Scientist: The target is a PadR family transcriptional regulator from Actinomycetes, with this sequence: MTPTSYVLLGLVRWAPRSTAYELERTIAATVSQMWTIQRSQIYREPPRLVDAGLLRAEVDDDGRQKTRFSITQAGEHALDTWLAQATDEMPQLRDLAILKVFFGAEPEHIARVRLLAHQARLKNYELLREAGGVSQPGPRRAIEAAIAHERTSIRYWSGLARAEGTAQEE

The starting minibinder is: SFDGLSVEEKLKKIDEAFSKVFPPDNEKAKKAKEELKEYVRNNGGVSAMMAGFQALAILQNFDEETKERFIKKLNE

Backbone model:
Amino acid sequence: MTPTSYVLLGLVRWAPRSTAYELERTIAATVSQMWTIQRSQIYREPPRLVDAGLLRAEVDDDGRQKTRFSITQAGEHALDTWLAQATDEMPQLRDLAILKVFFGAEPEHIARVRLLAHQARLKNYELLREAGGVSQPGPRRAIEAAIAHERTSIRYWSGLARAEGTAQEE
Amino acid sequence: SFDGLSVEEKLKKIDEAFSKVFPPDNEKAKKAKEELKEYVRNNGGVSAMMAGFQALAILQNFDEETKERFIKKLNE
Repeated sequence: MTPTSYVLLGLVRWAPRSTAYELERTIAATVSQMWTIQRSQIYREPPRLVDAGLLRAEVDDDGRQKTRFSITQAGEHALDTWLAQATDEMPQLRDLAILKVFFGAEPEHIARVRLLAHQARLKNYELLREAGGVSQPGPRRAIEAAIAHERTSIRYWSGLARAEGTAQEE
Repeated sequence: SFDGLSVEEKLKKIDEAFSKVFPPDNEKAKKAKEELKEYVRNNGGVSAMMAGFQALAILQNFDEETKERFIKKLNE
């Protein structure tokens, strides 16, 4: 069992009868912001979870033969056990722009590009927060952490893009 | 709210949200609407949260303002 396995269990619990395609779209819109999941994992893992008794599969009879997944009682137990475990694994910083700054790149142009990218990502997280609503505290808390990280990045890169640049226009 | 509604009521909310945000002859919006409705038909218990996430994925090629307006209408 890997983090990908538990992500799939959690999403299927929230959306029973999901296809792998629907799970891929949801992952791309949500979880991929926090955890890298390869497309091949999203399609290969559900059958393995069925073999392990954690998901059940159902084939649609609408002529397309799509497989739909639902969580089993054993799957819910496995997910809840995993969620109860704390982790001391620290996130890894993989920031190419910071790496270039460390080795002496002139920061102003790099900072301007990254500032725009972080501003765009912040807008996407704010939209994601709106779409997720307030009814589920887990996604709300995770999205708020992501927003806080983007705001910190924006402050940092704004400083390197010349702090007084806030007065240049708009 | 979207939560607790029957499948038929959820589909009606989707139709209403699309009609309020998109022109009736927008072909991309029509396709997106049918995709979202098919998702709900196959998962009648789907929450507003999961429907919202799926809607964002389906509408990924629309501008952010339009997506935001749609999500707000869907969640009314």

Colleague: Every structure and outcome here is a computed prediction, with nothing measured in a lab.

Scientist: What does Q54K do to the binder?

Colleague: It is predicted to impair binding, so the start remains the incumbent. Gln54, on binder helix 3, hydrogen bonds to target Thr26. The lysine mutant has no reliable placement, but its positive charge may be unwelcome beside target Arg25.

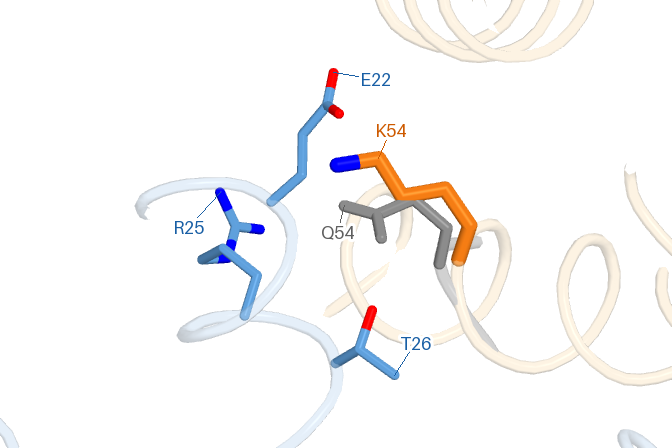
Q54K near target Glu22, Arg25 and Thr26, with the old side chain gray, the new one orange and target residues blue. Only one of the repeated predictions is pictured each time, with dashes for its possible hydrogen bonds; only those that persist from model to model count as bonds in the text.

Scientist: And K67I, on helix 4?

Colleague: That ranks better and becomes the incumbent. Lys67 lies against target Leu127, whereas the isoleucine makes no consistent contact in this mutant, and binder Asn43 loses its packing against target Ala15. The contacts don't explain the gain, though removing a charge beside a leucine might help.

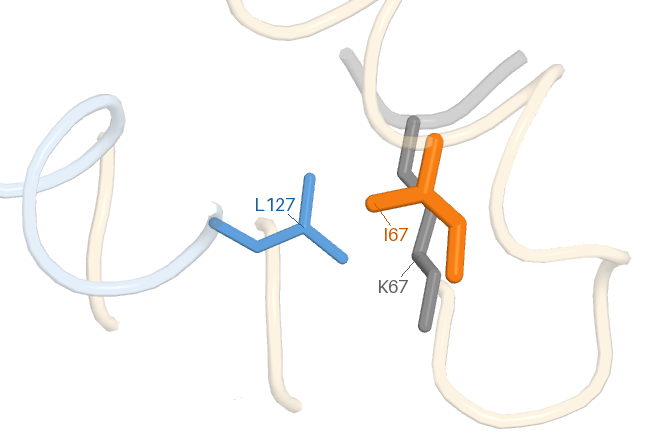
K67I beside target Leu127.

Scientist: How about A57G+E64N?

Colleague: Predicted affinity rises, and both replacements carry forward. On helix 4, Glu64 only grazes the target, while Asn64 hydrogen bonds to target Asn124 and rests against Leu127. On helix 3, glycine gives up most of alanine's contact with target Arg25. Binder Asn43 also gains a hydrogen bond to the backbone of target Ser18. The pairing of two asparagine amides is a plausible benefit, but neither replacement is tested alone.

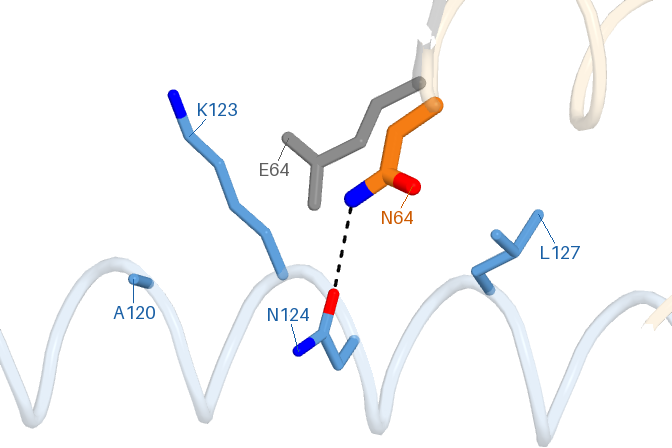
E64N among target Ala120, Lys123, Asn124 and Leu127.

Scientist: What happens with Y39K+L56K?

Colleague: It comes out far behind in the prediction, with no trustworthy bound structure. In the incumbent, Tyr39 on helix 2 leans on target Glu22, and Leu56 on helix 3 nestles against target Leu127, Leu128 and Ala131. Burying a lysine in that nonpolar patch is probably costly, although losing the tyrosine ring could matter too.

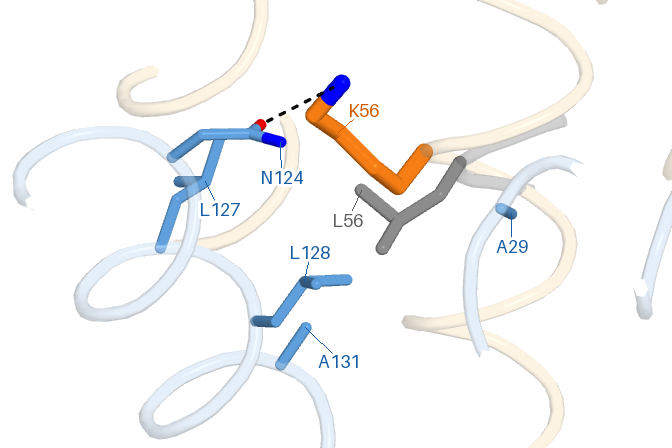
L56K with target Ala29, Asn124, Leu127, Leu128 and Ala131.

Scientist: And M50F+G57M, both on helix 3?

Colleague: This mutant ranks far worse. Met50 touches target Trp14 and Ala15, and phenylalanine extends that to Leu11 and Thr26, while Met57 settles against target Ala29. However, binder Asn43 loses its bond to target Ser18, and binder Phe53 leaves target Ala131. The added bulk may shift the helix, so that new local contacts cost it the wider fit.

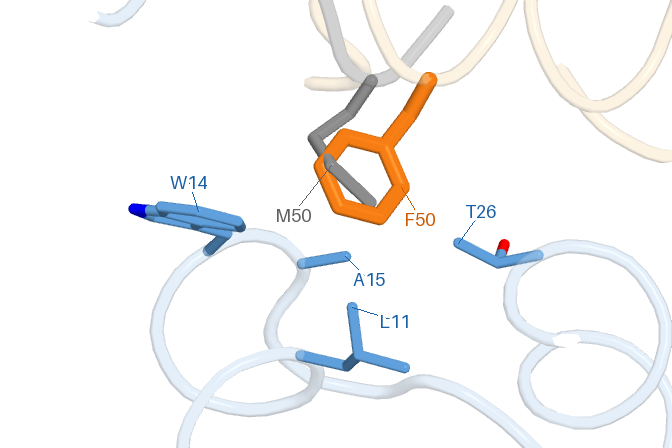
M50F near target Leu11, Trp14, Ala15 and Thr26.

Scientist: What about M50D+G57Q at the same positions?

Colleague: Predicted affinity falls sharply, and the binder's placement becomes uncertain. Aspartate puts a short, charged group where methionine covers target Trp14 and Ala15, which seems a poor match. Glutamine may also crowd target Arg25 and Ala29, and the two effects can't be separated.

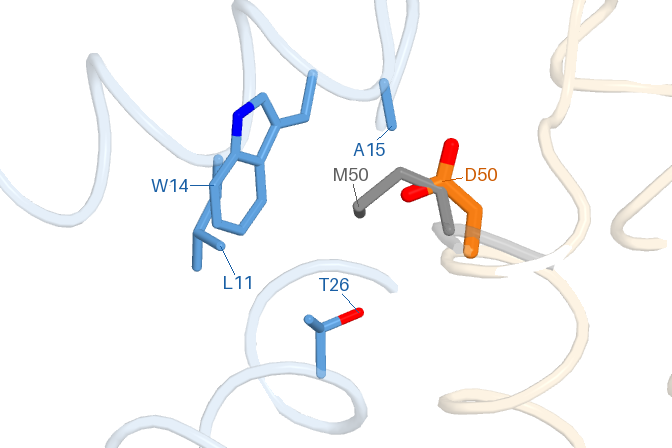
M50D near target Leu11, Trp14, Ala15 and Thr26.

Scientist: And M50H alone?

Colleague: It is expected to be a much weaker binder. Histidine stays against target Trp14 and hydrogen bonds to its backbone, but loses Ala15. A salt bridge also appears between binder Glu38 and target Lys66. Neither new bond compensates, which suggests that this spot suits methionine's flexible, nonpolar chain better than a polar ring.

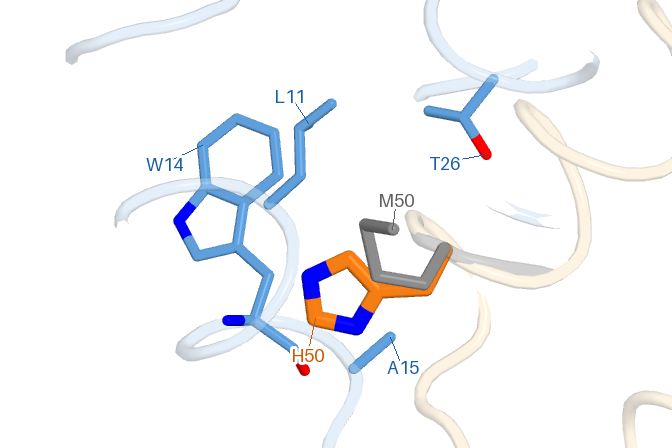
M50H near target Leu11, Trp14, Ala15 and Thr26.

Scientist: How does N43R+Q54H fare?

Colleague: It comes out ahead in the prediction and is the new incumbent. On helix 2, Asn43 bonds to the backbone of target Ser18. Arginine instead bonds to the backbone of Pro16 and Arg17, touches Ala15 and forms a salt bridge with Glu22, despite approaching the target's positive Arg68.

His54 keeps glutamine's hydrogen bond to target Thr26 and trades a bond to the Glu22 backbone for packing against Glu22 and Arg25. Elsewhere, binder Phe53 gains target Pro139, and binder Met50 loses target Ala15. The new charge pair and the ring's packing could both contribute.

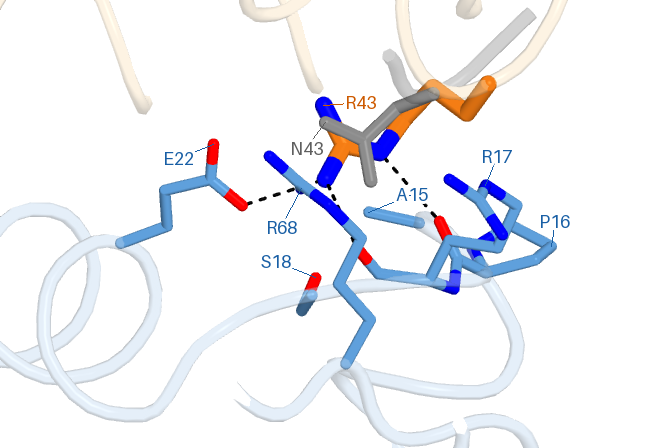
N43R beside target Ala15 through Ser18, Glu22 and Arg68.

Scientist: What does I58Q do?

Colleague: It is predicted to impair binding greatly. Ile58, on helix 3, only brushes target Arg25, and glutamine merely skims Tyr21 and Arg25. Yet the salt bridge from binder Glu35 to Arg25 disappears, and binder Phe53 and His54 lose target Pro139 and Glu22, respectively. Isoleucine may support the interface indirectly by holding its neighbors in place.

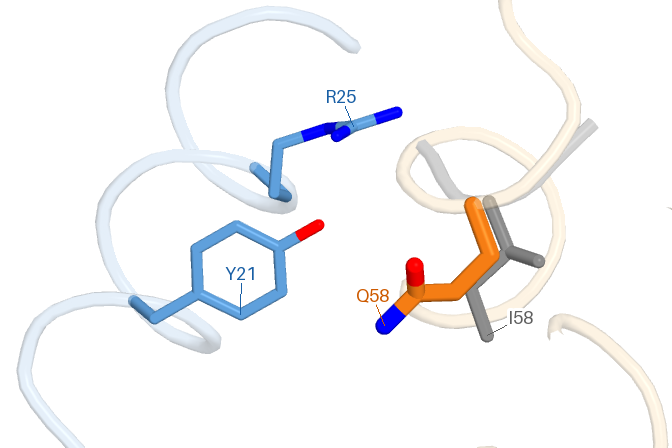
I58Q near target Tyr21 and Arg25.

Scientist: And E35Q+G57D?

Colleague: That ranks worse. The salt bridge to target Arg25 effectively moves from helix 2 to helix 3, as Gln35 makes no lasting contact and Asp57 takes over. Binder His54 loses target Glu22 and Thr26, and binder Glu68 loses target Leu127. Pairing with the same arginine from a different position apparently isn't equivalent.

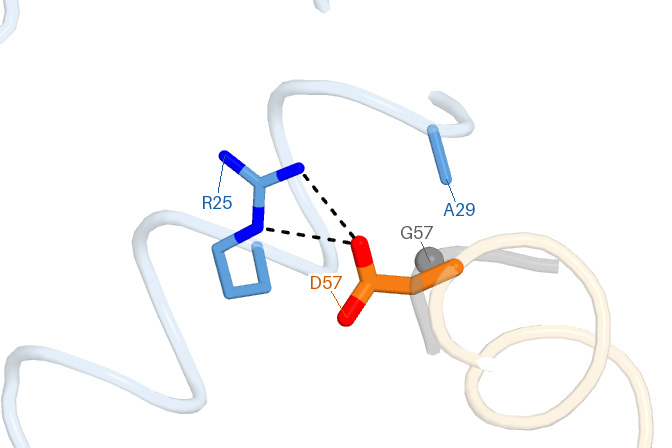
G57D beside target Arg25 and Ala29.

Scientist: What about D3N+E35F?

Colleague: Predicted affinity falls steeply, and no dependable bound arrangement emerges. Asp3, in a binder loop, hardly reaches target Ser135, whereas Glu35 pairs with target Arg25. Phenylalanine cannot form that salt bridge, making it the likelier cause, though the loop replacement isn't ruled out.

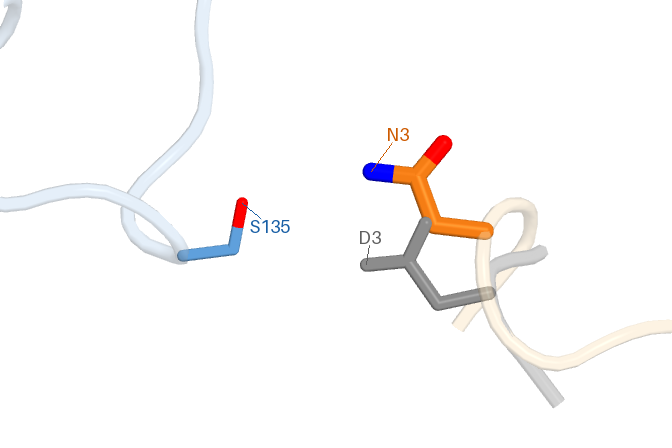
D3N near target Ser135, with the mutant laid onto the earlier design's pose.

Scientist: How about G57E+E68V?

Colleague: It lands far behind in the prediction. Glu57 forms a salt bridge with target Arg25, and on helix 4, Val68 meets target Glu130 where Glu68 met Leu127. Binder Phe53 loses target Pro139, and binder His54 again loses target Glu22 and Thr26. Both mutants with an acid at position 57 disturb His54, hinting that this bridge comes at a neighbor's expense, though each carries a second replacement.

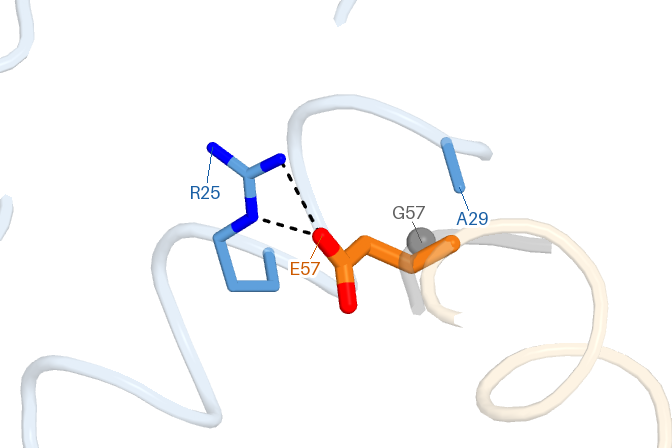
G57E beside target Arg25 and Ala29.

Scientist: And M50V+I67A?

Colleague: This one is expected to be a weaker binder. Valine still touches target Trp14. Ile67 rests on target Leu127 in the current incumbent, and alanine scarcely reaches it. Binder Phe53 and Ile71 pick up contacts with Trp14 and Leu127, respectively, while binder Asn42 loses target Arg68. The shorter side chains may cover these nonpolar surfaces less well.

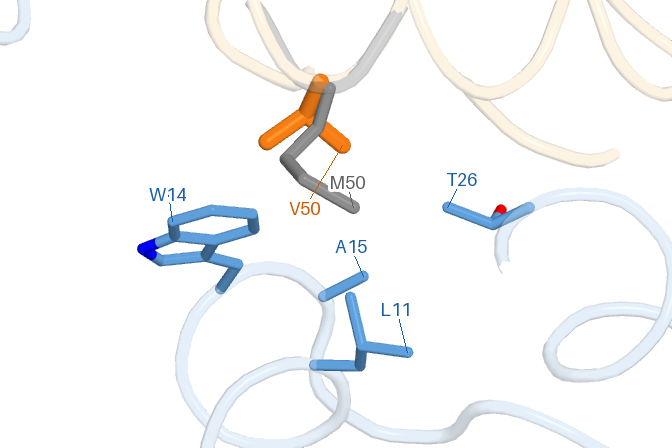
M50V near target Leu11, Trp14, Ala15 and Thr26.

Scientist: What happens with M50H+H54M?

Colleague: It ranks far worse. His50 stays against target Trp14, but Met54 keeps only target Glu22, losing histidine's contact with Arg25 and its hydrogen bond to Thr26. Binder Glu35 also gives up its salt bridge and touches target Tyr21. Since M50H alone does badly in an earlier incumbent, the share due to H54M is unclear.

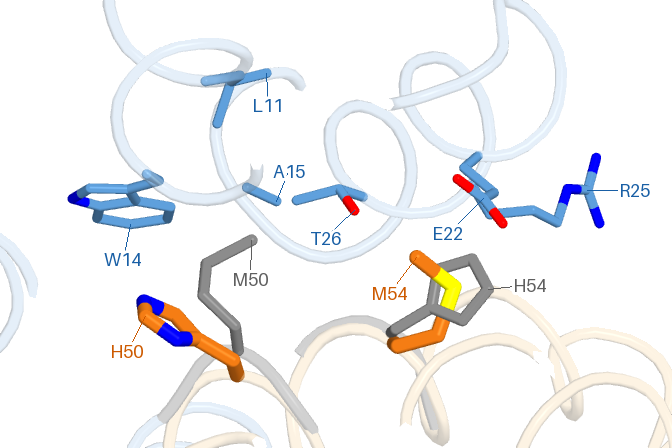
M50H+H54M with target Leu11, Trp14, Ala15, Glu22, Arg25 and Thr26.

Scientist: And I67R+E68A?

Colleague: Predicted binding is essentially unchanged, so the incumbent stays. Arg67 lies against target Leu127 as isoleucine does, perhaps using the nonpolar stretch of its chain. Ala68 retains little of glutamate's contact with that leucine, and binder Lys72 loses target Glu130. This part of helix 4 seems tolerant, unless opposing effects cancel.

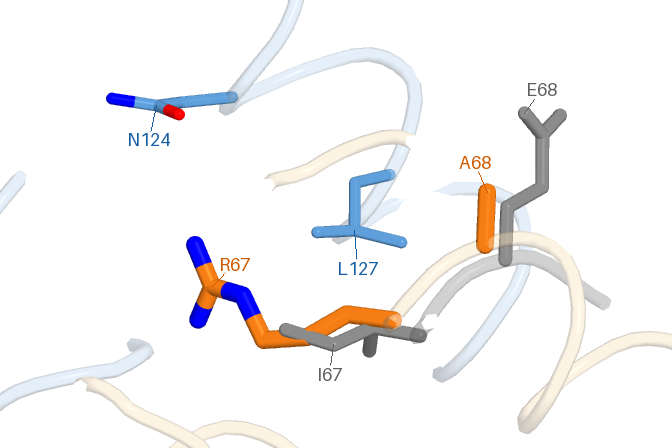
I67R+E68A near target Asn124 and Leu127.

Scientist: What does R43N+G52M do?

Colleague: It is predicted to impair binding. Restoring asparagine removes the salt bridge to target Glu22 and the backbone bonds to Pro16 and Arg17, leaving only glancing contacts. On helix 3, Met52 presses on target Ala131, which glycine hardly reaches, but binder Phe53 loses target Ala131 and Pro139, and binder Leu56 loses target Leu127. Methionine may displace those neighbors, adding to the likely cost of losing arginine.

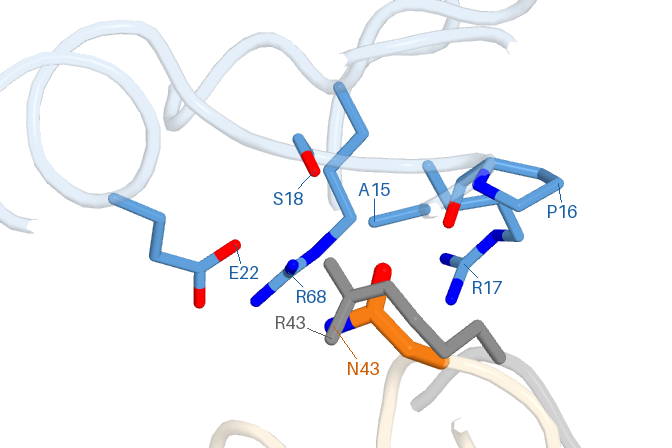
R43N beside target Ala15 through Ser18, Glu22 and Arg68.

Scientist: And R43K+H54R?

Colleague: Predicted affinity falls a long way, and the complex is too uncertain to read contacts from. Lysine keeps the charge but lacks arginine's broad hydrogen bonding group, which may matter beside target Pro16, Arg17 and Glu22. Arg54 would put a positive charge near target Arg25, echoing Q54K. Either could be responsible.

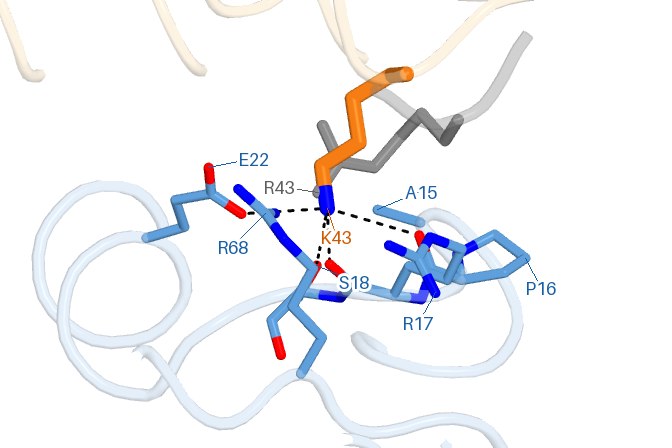
R43K beside target Ala15 through Ser18, Glu22 and Arg68.

Scientist: Which design is best overall?

Colleague: The one carrying N43R+Q54H+A57G+E64N+K67I. It ranks far better than the start, and its interface is confidently predicted. Its sequence is: SFDGLSVEEKLKKIDEAFSKVFPPDNEKAKKAKEELKEYVRNRGGVSAMMAGFHALGILQNFDNETIERFIKKLNE

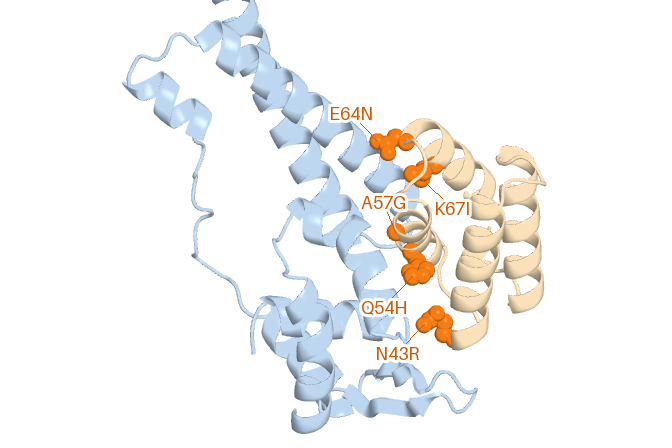
The whole final complex, with the target pale blue, the binder pale orange and side chains that differ from the start as orange spheres.

Scientist: So what does this target want from a binder?

Colleague: On helix 2, the predictions favor complementary charges: Glu35 for target Arg25, and Arg43 for target Glu22 and the nearby loop backbone, with binder Tyr39 and Asn42 alongside.

On helix 3, they favor a nonpolar face, with Met49 and Met50 against target Trp14, and Phe53 and Leu56 over the patch around target Leu128 and Ala131. Binder His54 combines ring packing with a hydrogen bond to target Thr26. Keeping position 57 small and Ile58 intact is favored too, although both make little contact.

On helix 4, Asn64 offers an amide to target Asn124, and Ile67 and Ile71 cover target Leu127 and Ala131, with some latitude at positions 67 and 68.

The predictions disfavor rings or short side chains at binder position 50, positive charge at 54 or 56, bulk at 52 or 57, glutamine at 58 and loss of the acid at 35. Much of that rests on paired replacements, so the evidence is clearest for M50H, Q54K and I58Q. Several mutants gain a contact yet rank worse, so judge each replacement by what its neighbors keep as well.